Researcher: The target is an anti-sigma factor antagonist from Clostridiaceae.

Target sequence: MIIETYIQEHIKIVKISGEVNFENYREFGEGLMRSIKGSHNILLDLEGLTYLNSMGLSCIVKAYAFVKKDKRDFKLCALKEPIKKLFTITKLDKMIALYETLEDARSAYKK

Starting minibinder sequence: MSENEYYLEFILQFLPLIKEEIEENPDDEVSFEIKEYLPYAEDAGKEVKEKVKKEKKKKKFGNN

This is the structural model for those sequences.
Amino acid sequence: MIIETYIQEHIKIVKISGEVNFENYREFGEGLMRSIKGSHNILLDLEGLTYLNSMGLSCIVKAYAFVKKDKRDFKLCALKEPIKKLFTITKLDKMIALYETLEDARSAYKK
Amino acid sequence: MSENEYYLEFILQFLPLIKEEIEENPDDEVSFEIKEYLPYAEDAGKEVKEKVKKEKKKKKFGNN
Repeated sequence: MIIETYIQEHIKIVKISGEVNFENYREFGEGLMRSIKGSHNILLDLEGLTYLNSMGLSCIVKAYAFVKKDKRDFKLCALKEPIKKLFTITKLDKMIALYETLEDARSAYKK
Repeated sequence: MSENEYYLEFILQFLPLIKEEIEENPDDEVSFEIKEYLPYAEDAGKEVKEKVKKEKKKKKFGNN
């Protein structure tokens, strides 16, 4: 799994690619926590994410909690259907904002 | 394993991890937000469990 970060229009975009599984979820959690440090609102781009287990999902919730405690926004976009299903069956979509595309999420961040 | 059995197992593995997060930071404002979310996740687990029960009943009668 790969985590890439870049800043666009005052938003820090954290792009996640590959699989998050039993072998790498700790590395994923640590990398994600490093990626969300700072003062920027966060947009997780999940277009490249092809597999996510329950431990990986808990890492995302922990990252959400960290960013929200810091009074910053935390949004997700571009979830493939199997990944999106994991958020809907756990009802995380009631707590965390999901968007179909990166552009939709950026529009929601306006300013 | 059926699709619903997979989701049930996923939910059952996920919920304890979130509950641990709350217990480690019980007075945190975000922990209160997660506490408000939890009943929805627990109800979703119950719904998926009922689907699994129906699937097992169909297999039992379908094999007879």

Modeller: All structures and outcomes here are computed rather than measured, and real binding may differ.

Researcher: What would you expect from F10T/F14Y in the binder's first helix?

Modeller: Far weaker binding, probably. Originally, Phe10 lies against the target's Asn53, Ser54, Leu57, Leu86 and Thr90, and Phe14 against Leu57, Ser58, Val61, Thr90 and Leu92. The variant has no reliable placement. Removing one ring and adding a hydroxyl to the other could both disturb this largely hydrophobic patch. The starting sequence remains the working design.

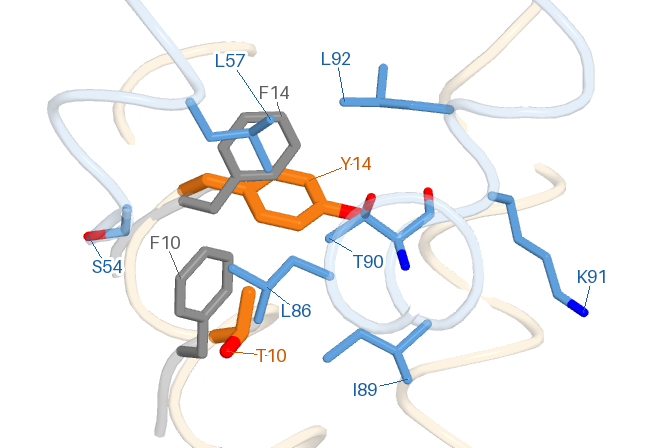
F10T/F14Y overlaid on the earlier pose near Leu57, Leu86 and Thr90, with old side chains gray, new ones orange and target residues blue. The close-ups each come from a single predicted structure, whose polar contacts are dashed; the discussion ignores those that don't recur across predictions.

Researcher: Claim: F14L binds better than the working design. Agree or disagree?

Modeller: Disagree; it is predicted to bind worse. Leucine keeps the target's Leu57, Ser58 and Thr90 and adds Ser54, but misses Val61 and Leu92. On this background, the shorter reach may matter. We leave it aside.

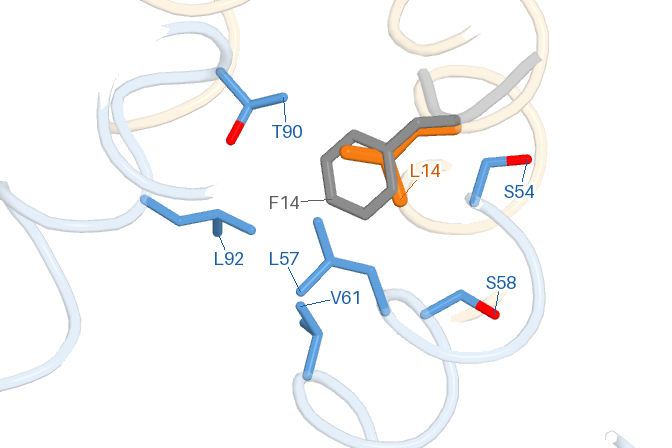
F14L with the target's Ser54, Leu57, Val61 and Leu92.

Researcher: Does F14M cost us anything in binding?

Modeller: Yes, the predicted loss is large. Of phenylalanine's target partners, methionine retains only Leu57 and Thr90, and the binder's Ile11 leaves the target's Ile89. A flexible, unbranched chain seems to fill this space poorly.

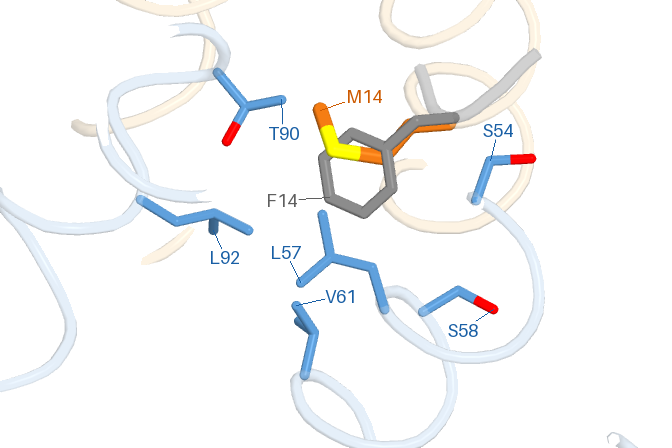
F14M with the target's Leu57, Val61 and Thr90.

Researcher: What would you expect from G62P, at the end of the binder's second helix?

Modeller: Roughly unchanged binding, probably. Neither residue touches the target consistently, and a proline so near the terminus presumably has little helix to disrupt. The working design keeps glycine.

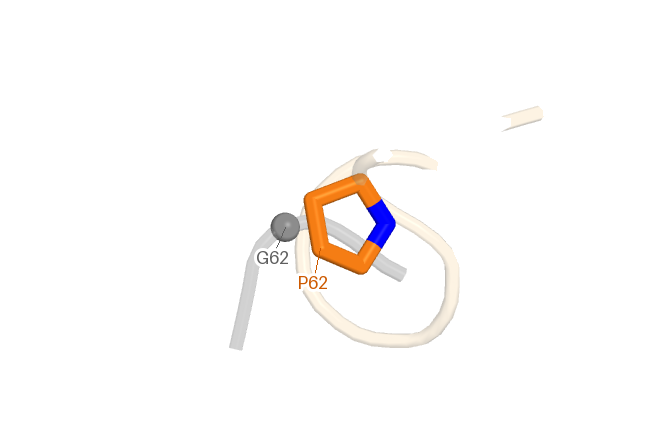
G62P, with no target residue close enough to draw.

Researcher: Suppose I claim Y7W/F10L is a better binder. Do you agree?

Modeller: No, it is modelled as much worse. Trp7 covers the target's Lys85, Leu86 and Ile89, as tyrosine does. Leu10 gains a backbone hydrogen bond to Ser54, but of phenylalanine's broad packing only Leu86 remains. That makes position 10 the likelier cause, though tryptophan may contribute.

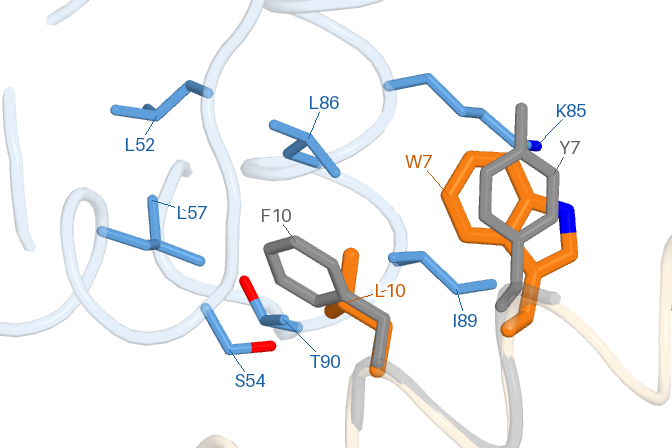
Y7W/F10L with the target's Ser54, Lys85, Leu86 and Ile89.

Researcher: Is there a binding cost to I11F?

Modeller: Yes, predicted binding falls. Ile11 in the first helix rests on the target's Ile89; phenylalanine keeps that contact and adds Thr90. The contacts don't explain the loss.

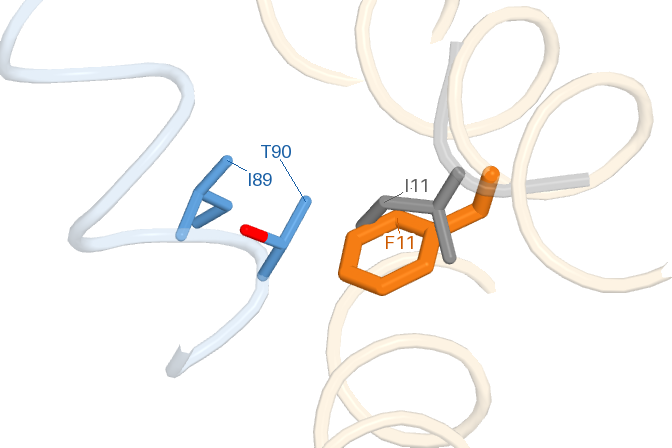
I11F with the target's Ile89 and Thr90.

Researcher: What would you expect from Y37N/A41E in the second helix?

Modeller: Much weaker binding, likely, and the variant finds no convincing pose. The original Tyr37 hydrogen-bonds to the backbone of the target's Thr90 and packs against Thr90, Lys91, Leu92 and Met95, while Ala41 just grazes Thr90 and Lys91. Asparagine may be too short and polar, and glutamate may crowd the interface; this step cannot separate them.

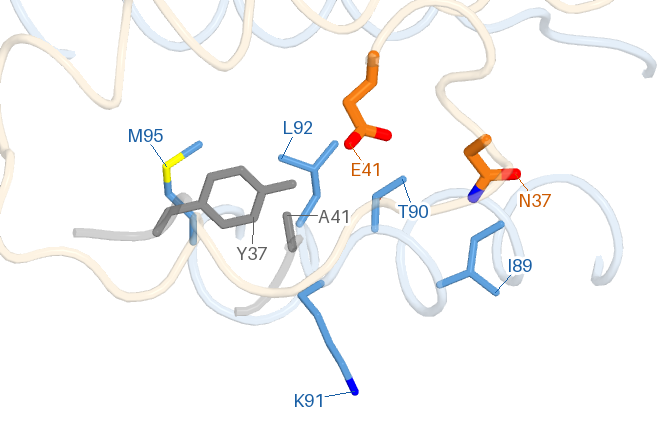
Y37N/A41E overlaid on the earlier pose near the target's Thr90, Lys91 and Met95.

Researcher: Claim: E9Q/Y37M beats the working design. Agree or disagree?

Modeller: Disagree; predicted binding is weaker. Position 9, in the first helix, has no lasting target contact either way. Met37 keeps the target's Lys91, Leu92 and Met95 but loses Thr90, having no hydroxyl for that hydrogen bond. This is a plausible cause, although methionine is not tested alone.

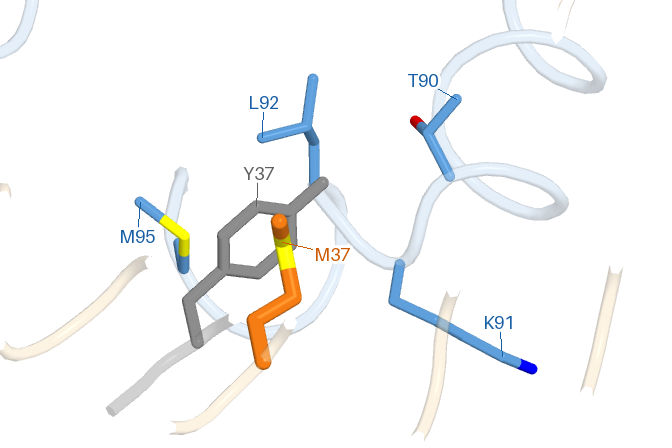
Y37M with the target's Thr90, Lys91, Leu92 and Met95.

Researcher: Does A41I cost us any binding?

Modeller: Yes, a great deal in the prediction. Alanine brushes the target's Thr90 and Lys91, isoleucine only Thr90. Meanwhile the binder's Tyr37 stops packing on Thr90, and Tyr40 leaves Lys94. I infer that extra bulk here displaces the second helix.

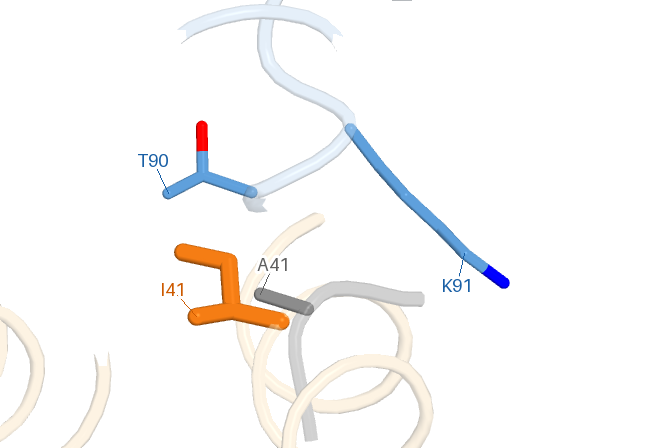
A41I with the target's Thr90 and Lys91.

Researcher: What would you expect if I34R were applied to that same helix?

Modeller: Far weaker binding, probably. Ile34 sits against the target's Met95, whereas arginine only skims Val61 and Ala65. The binder's Glu29 also loses its salt bridge to Lys71, and Glu33 its hydrogen bond to Tyr64. A long, charged chain seems ill suited to this nonpolar spot.

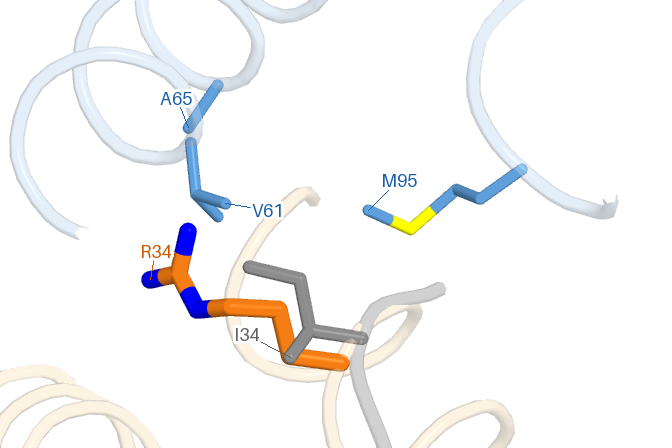
I34R with the target's Val61, Ala65 and Met95.

Researcher: My claim is that D28S/Y37M binds better. Do you agree?

Modeller: No, it is predicted to be far worse. Asp28, in the loop between the helices, touches the target's Lys69; serine makes no steady contact. Met37 shifts toward Val61 and Tyr64, keeping Met95 but again lacking the Thr90 hydrogen bond. The drop exceeds that for E9Q/Y37M, hinting that an acid near Lys69 helps.

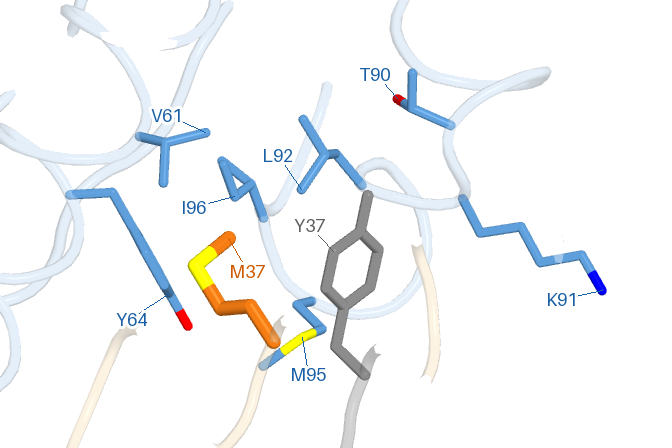
Y37M with the target's Val61, Tyr64, Thr90 and Met95.

Researcher: Do we give up any binding with E33Q/Y37R?

Modeller: Yes, the computed loss is large. In the second helix, Gln33 keeps the target's Met95 but loses glutamate's packing and hydrogen bond with Tyr64. Arg37 reaches Met95 and hydrogen-bonds to the Lys94 backbone, abandoning Thr90, Lys91 and Leu92. Both substitutions make the binder more positive, which may be unfavorable beside so many target lysines.

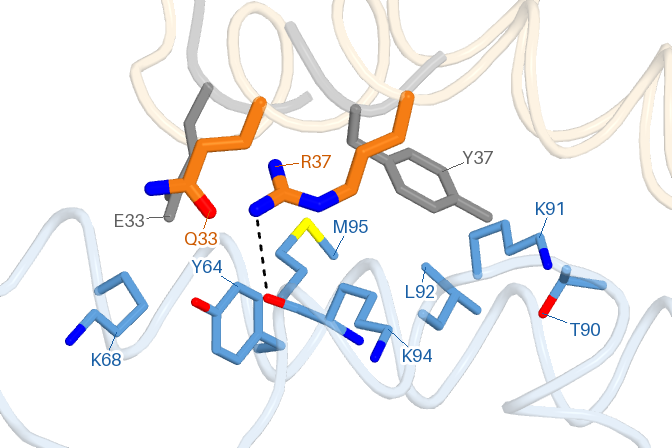
E33Q/Y37R with the target's Tyr64, Thr90, Lys94 and Met95.

Researcher: What would you expect from D28W?

Modeller: Much weaker binding, likely. Aspartate lies against the target's Lys69, but with tryptophan the complex cannot be placed confidently. Losing the charge or straining the binder's loop could be responsible, though no new contacts are available to confirm either.

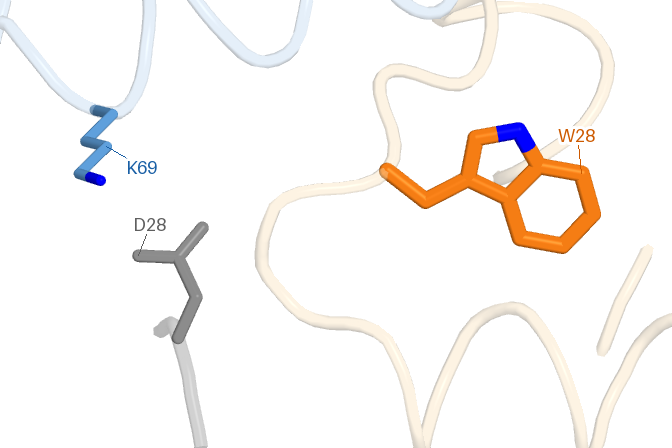
D28W overlaid on the earlier pose near the target's Lys69.

Researcher: Claim: L17N/I34F is the better binder. Agree or disagree?

Modeller: Disagree; it is modelled as far weaker. Leu17 in the first helix covers the target's Met55 and Ser58; asparagine hydrogen-bonds to Ser58 but loses Met55. Phe34 adds Val61, Tyr64 and Ala65 to isoleucine's contact with Met95. Lost hydrophobic cover or an oversized ring could outweigh those additions.

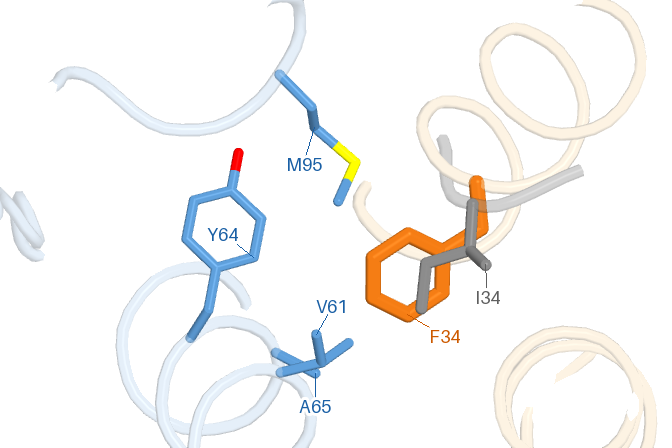
I34F with the target's Val61, Tyr64, Ala65 and Met95.

Researcher: Does F14I/E33A cost us anything?

Modeller: Yes, predicted binding drops sharply. Ile14 retains the target's Leu57 and Ser58 but not Val61, Thr90 or Leu92. Ala33 loses Met95 and the hydrogen bond to Tyr64, which it now hardly reaches. Each helix gives up contact, so either substitution may be responsible.

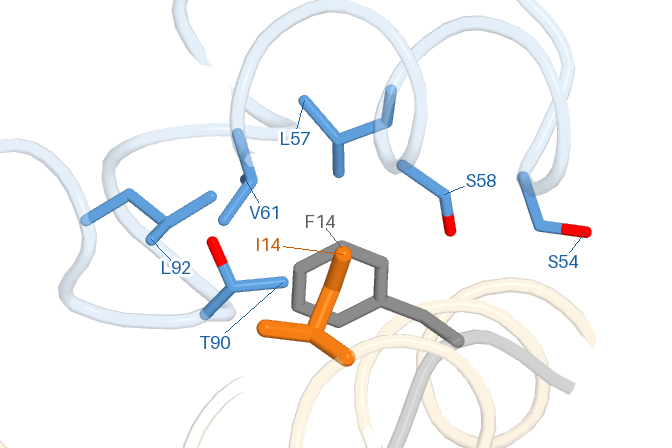
F14I with the target's Leu57, Ser58, Val61 and Thr90.

Researcher: What would you expect from Y37G?

Modeller: Far weaker binding, probably, with no dependable pose. Glycine can supply neither tyrosine's hydrogen bond to the target's Thr90 nor its packing on Leu92 and Met95, and it may loosen the helix. This lone substitution supports the importance of Tyr37. The working design is still the starting sequence.

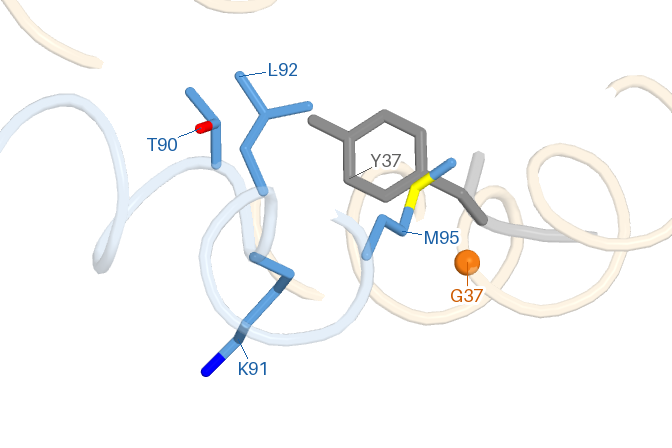
Y37G overlaid on the earlier pose near the target's Thr90, Leu92 and Met95.

Researcher: Claim: P16G binds better than the working design. Agree or disagree?

Modeller: Agree, it is predicted to bind better. Neither residue holds a target contact, so the effect looks indirect: removing proline may let the first helix settle differently. The binder's Glu21 gains a salt bridge to the target's Lys62, and Val30 reaches Phe66. In exchange, Phe10 loses Thr90, Phe14 loses Leu92, and Glu29 loses its bridge to Lys71. P16G joins the working design.

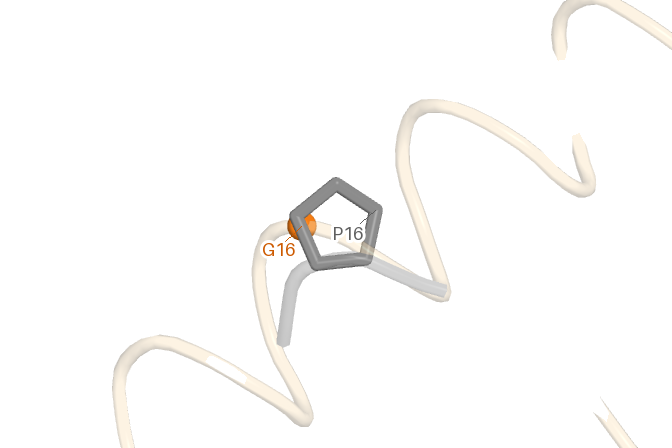
P16G, with no target residue close enough to draw.

Researcher: Does adding F14L/E21D cost us any binding?

Modeller: No, it gains predicted binding, and both substitutions are kept. Leu14 holds the target's Leu57, Ser58 and Thr90 while giving up Val61, which the binder's Tyr37 now reaches. Asp21 preserves the salt bridge to Lys62, and the binder's Tyr40 and Asp43 pick up Lys91. F14L alone is unfavorable on the starting sequence, so Gly16, Asp21 or both apparently change what fits. Neither new substitution can take sole credit.

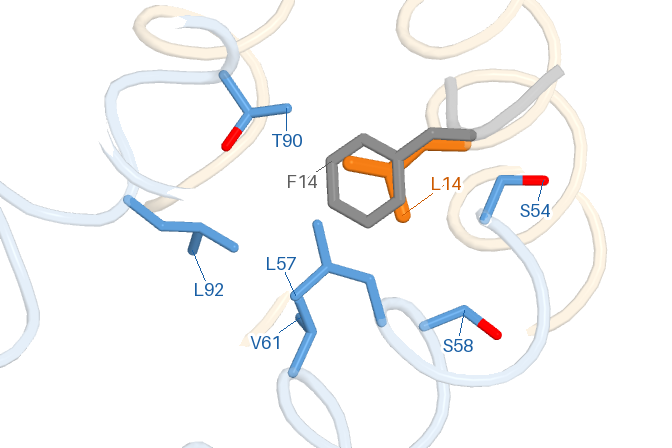
F14L with the target's Leu57, Ser58, Val61 and Thr90.

Researcher: Which design comes out best overall?

Modeller: The one carrying F14L/P16G/E21D. It has a confidently modelled interface and is predicted to bind far better than the start.

Final sequence: MSENEYYLEFILQLLGLIKEDIEENPDDEVSFEIKEYLPYAEDAGKEVKEKVKKEKKKKKFGNN

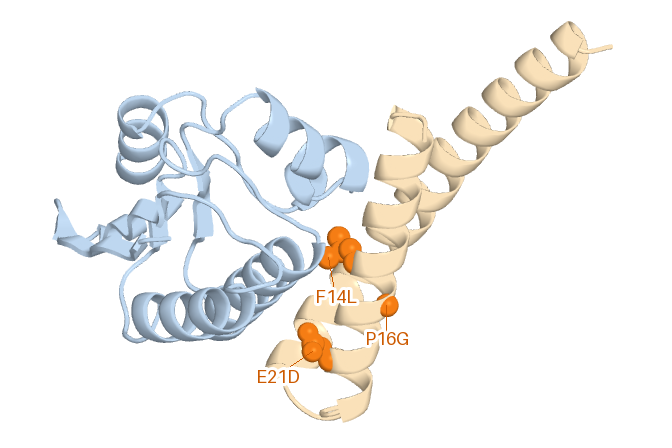
The whole final complex, with the target pale blue, the binder pale orange and side chains that differ from the start as orange spheres.

Researcher: What does this target want from a binder?

Modeller: The predictions favor a hydrophobic center spread across two helices. On the binder's first helix, that means Phe10 against the target's Leu57 and Leu86, Tyr7 and Ile11 against Ile89, and Leu17 over Met55, with Gln13 hydrogen-bonding to Ser54. Position 14 suits phenylalanine in the starting context, and leucine alongside Gly16 and Asp21.

On the second helix, they favor Tyr37, whose ring packs on the target's Val61, Leu92 and Met95 while its hydroxyl can reach the Thr90 backbone. Val30 and Ile34 supply aliphatic packing around the target's Ala65, and position 41 seems best kept small. Acids suit the lysine-rich rim, with the binder's Asp21 pairing with Lys62 and Glu47 with Lys91.

The predictions argue against replacing Tyr37 or Asp28, shrinking Phe10, placing methionine at 14 or arginine at 34, adding bulk at 11 or 41, and keeping proline at 16.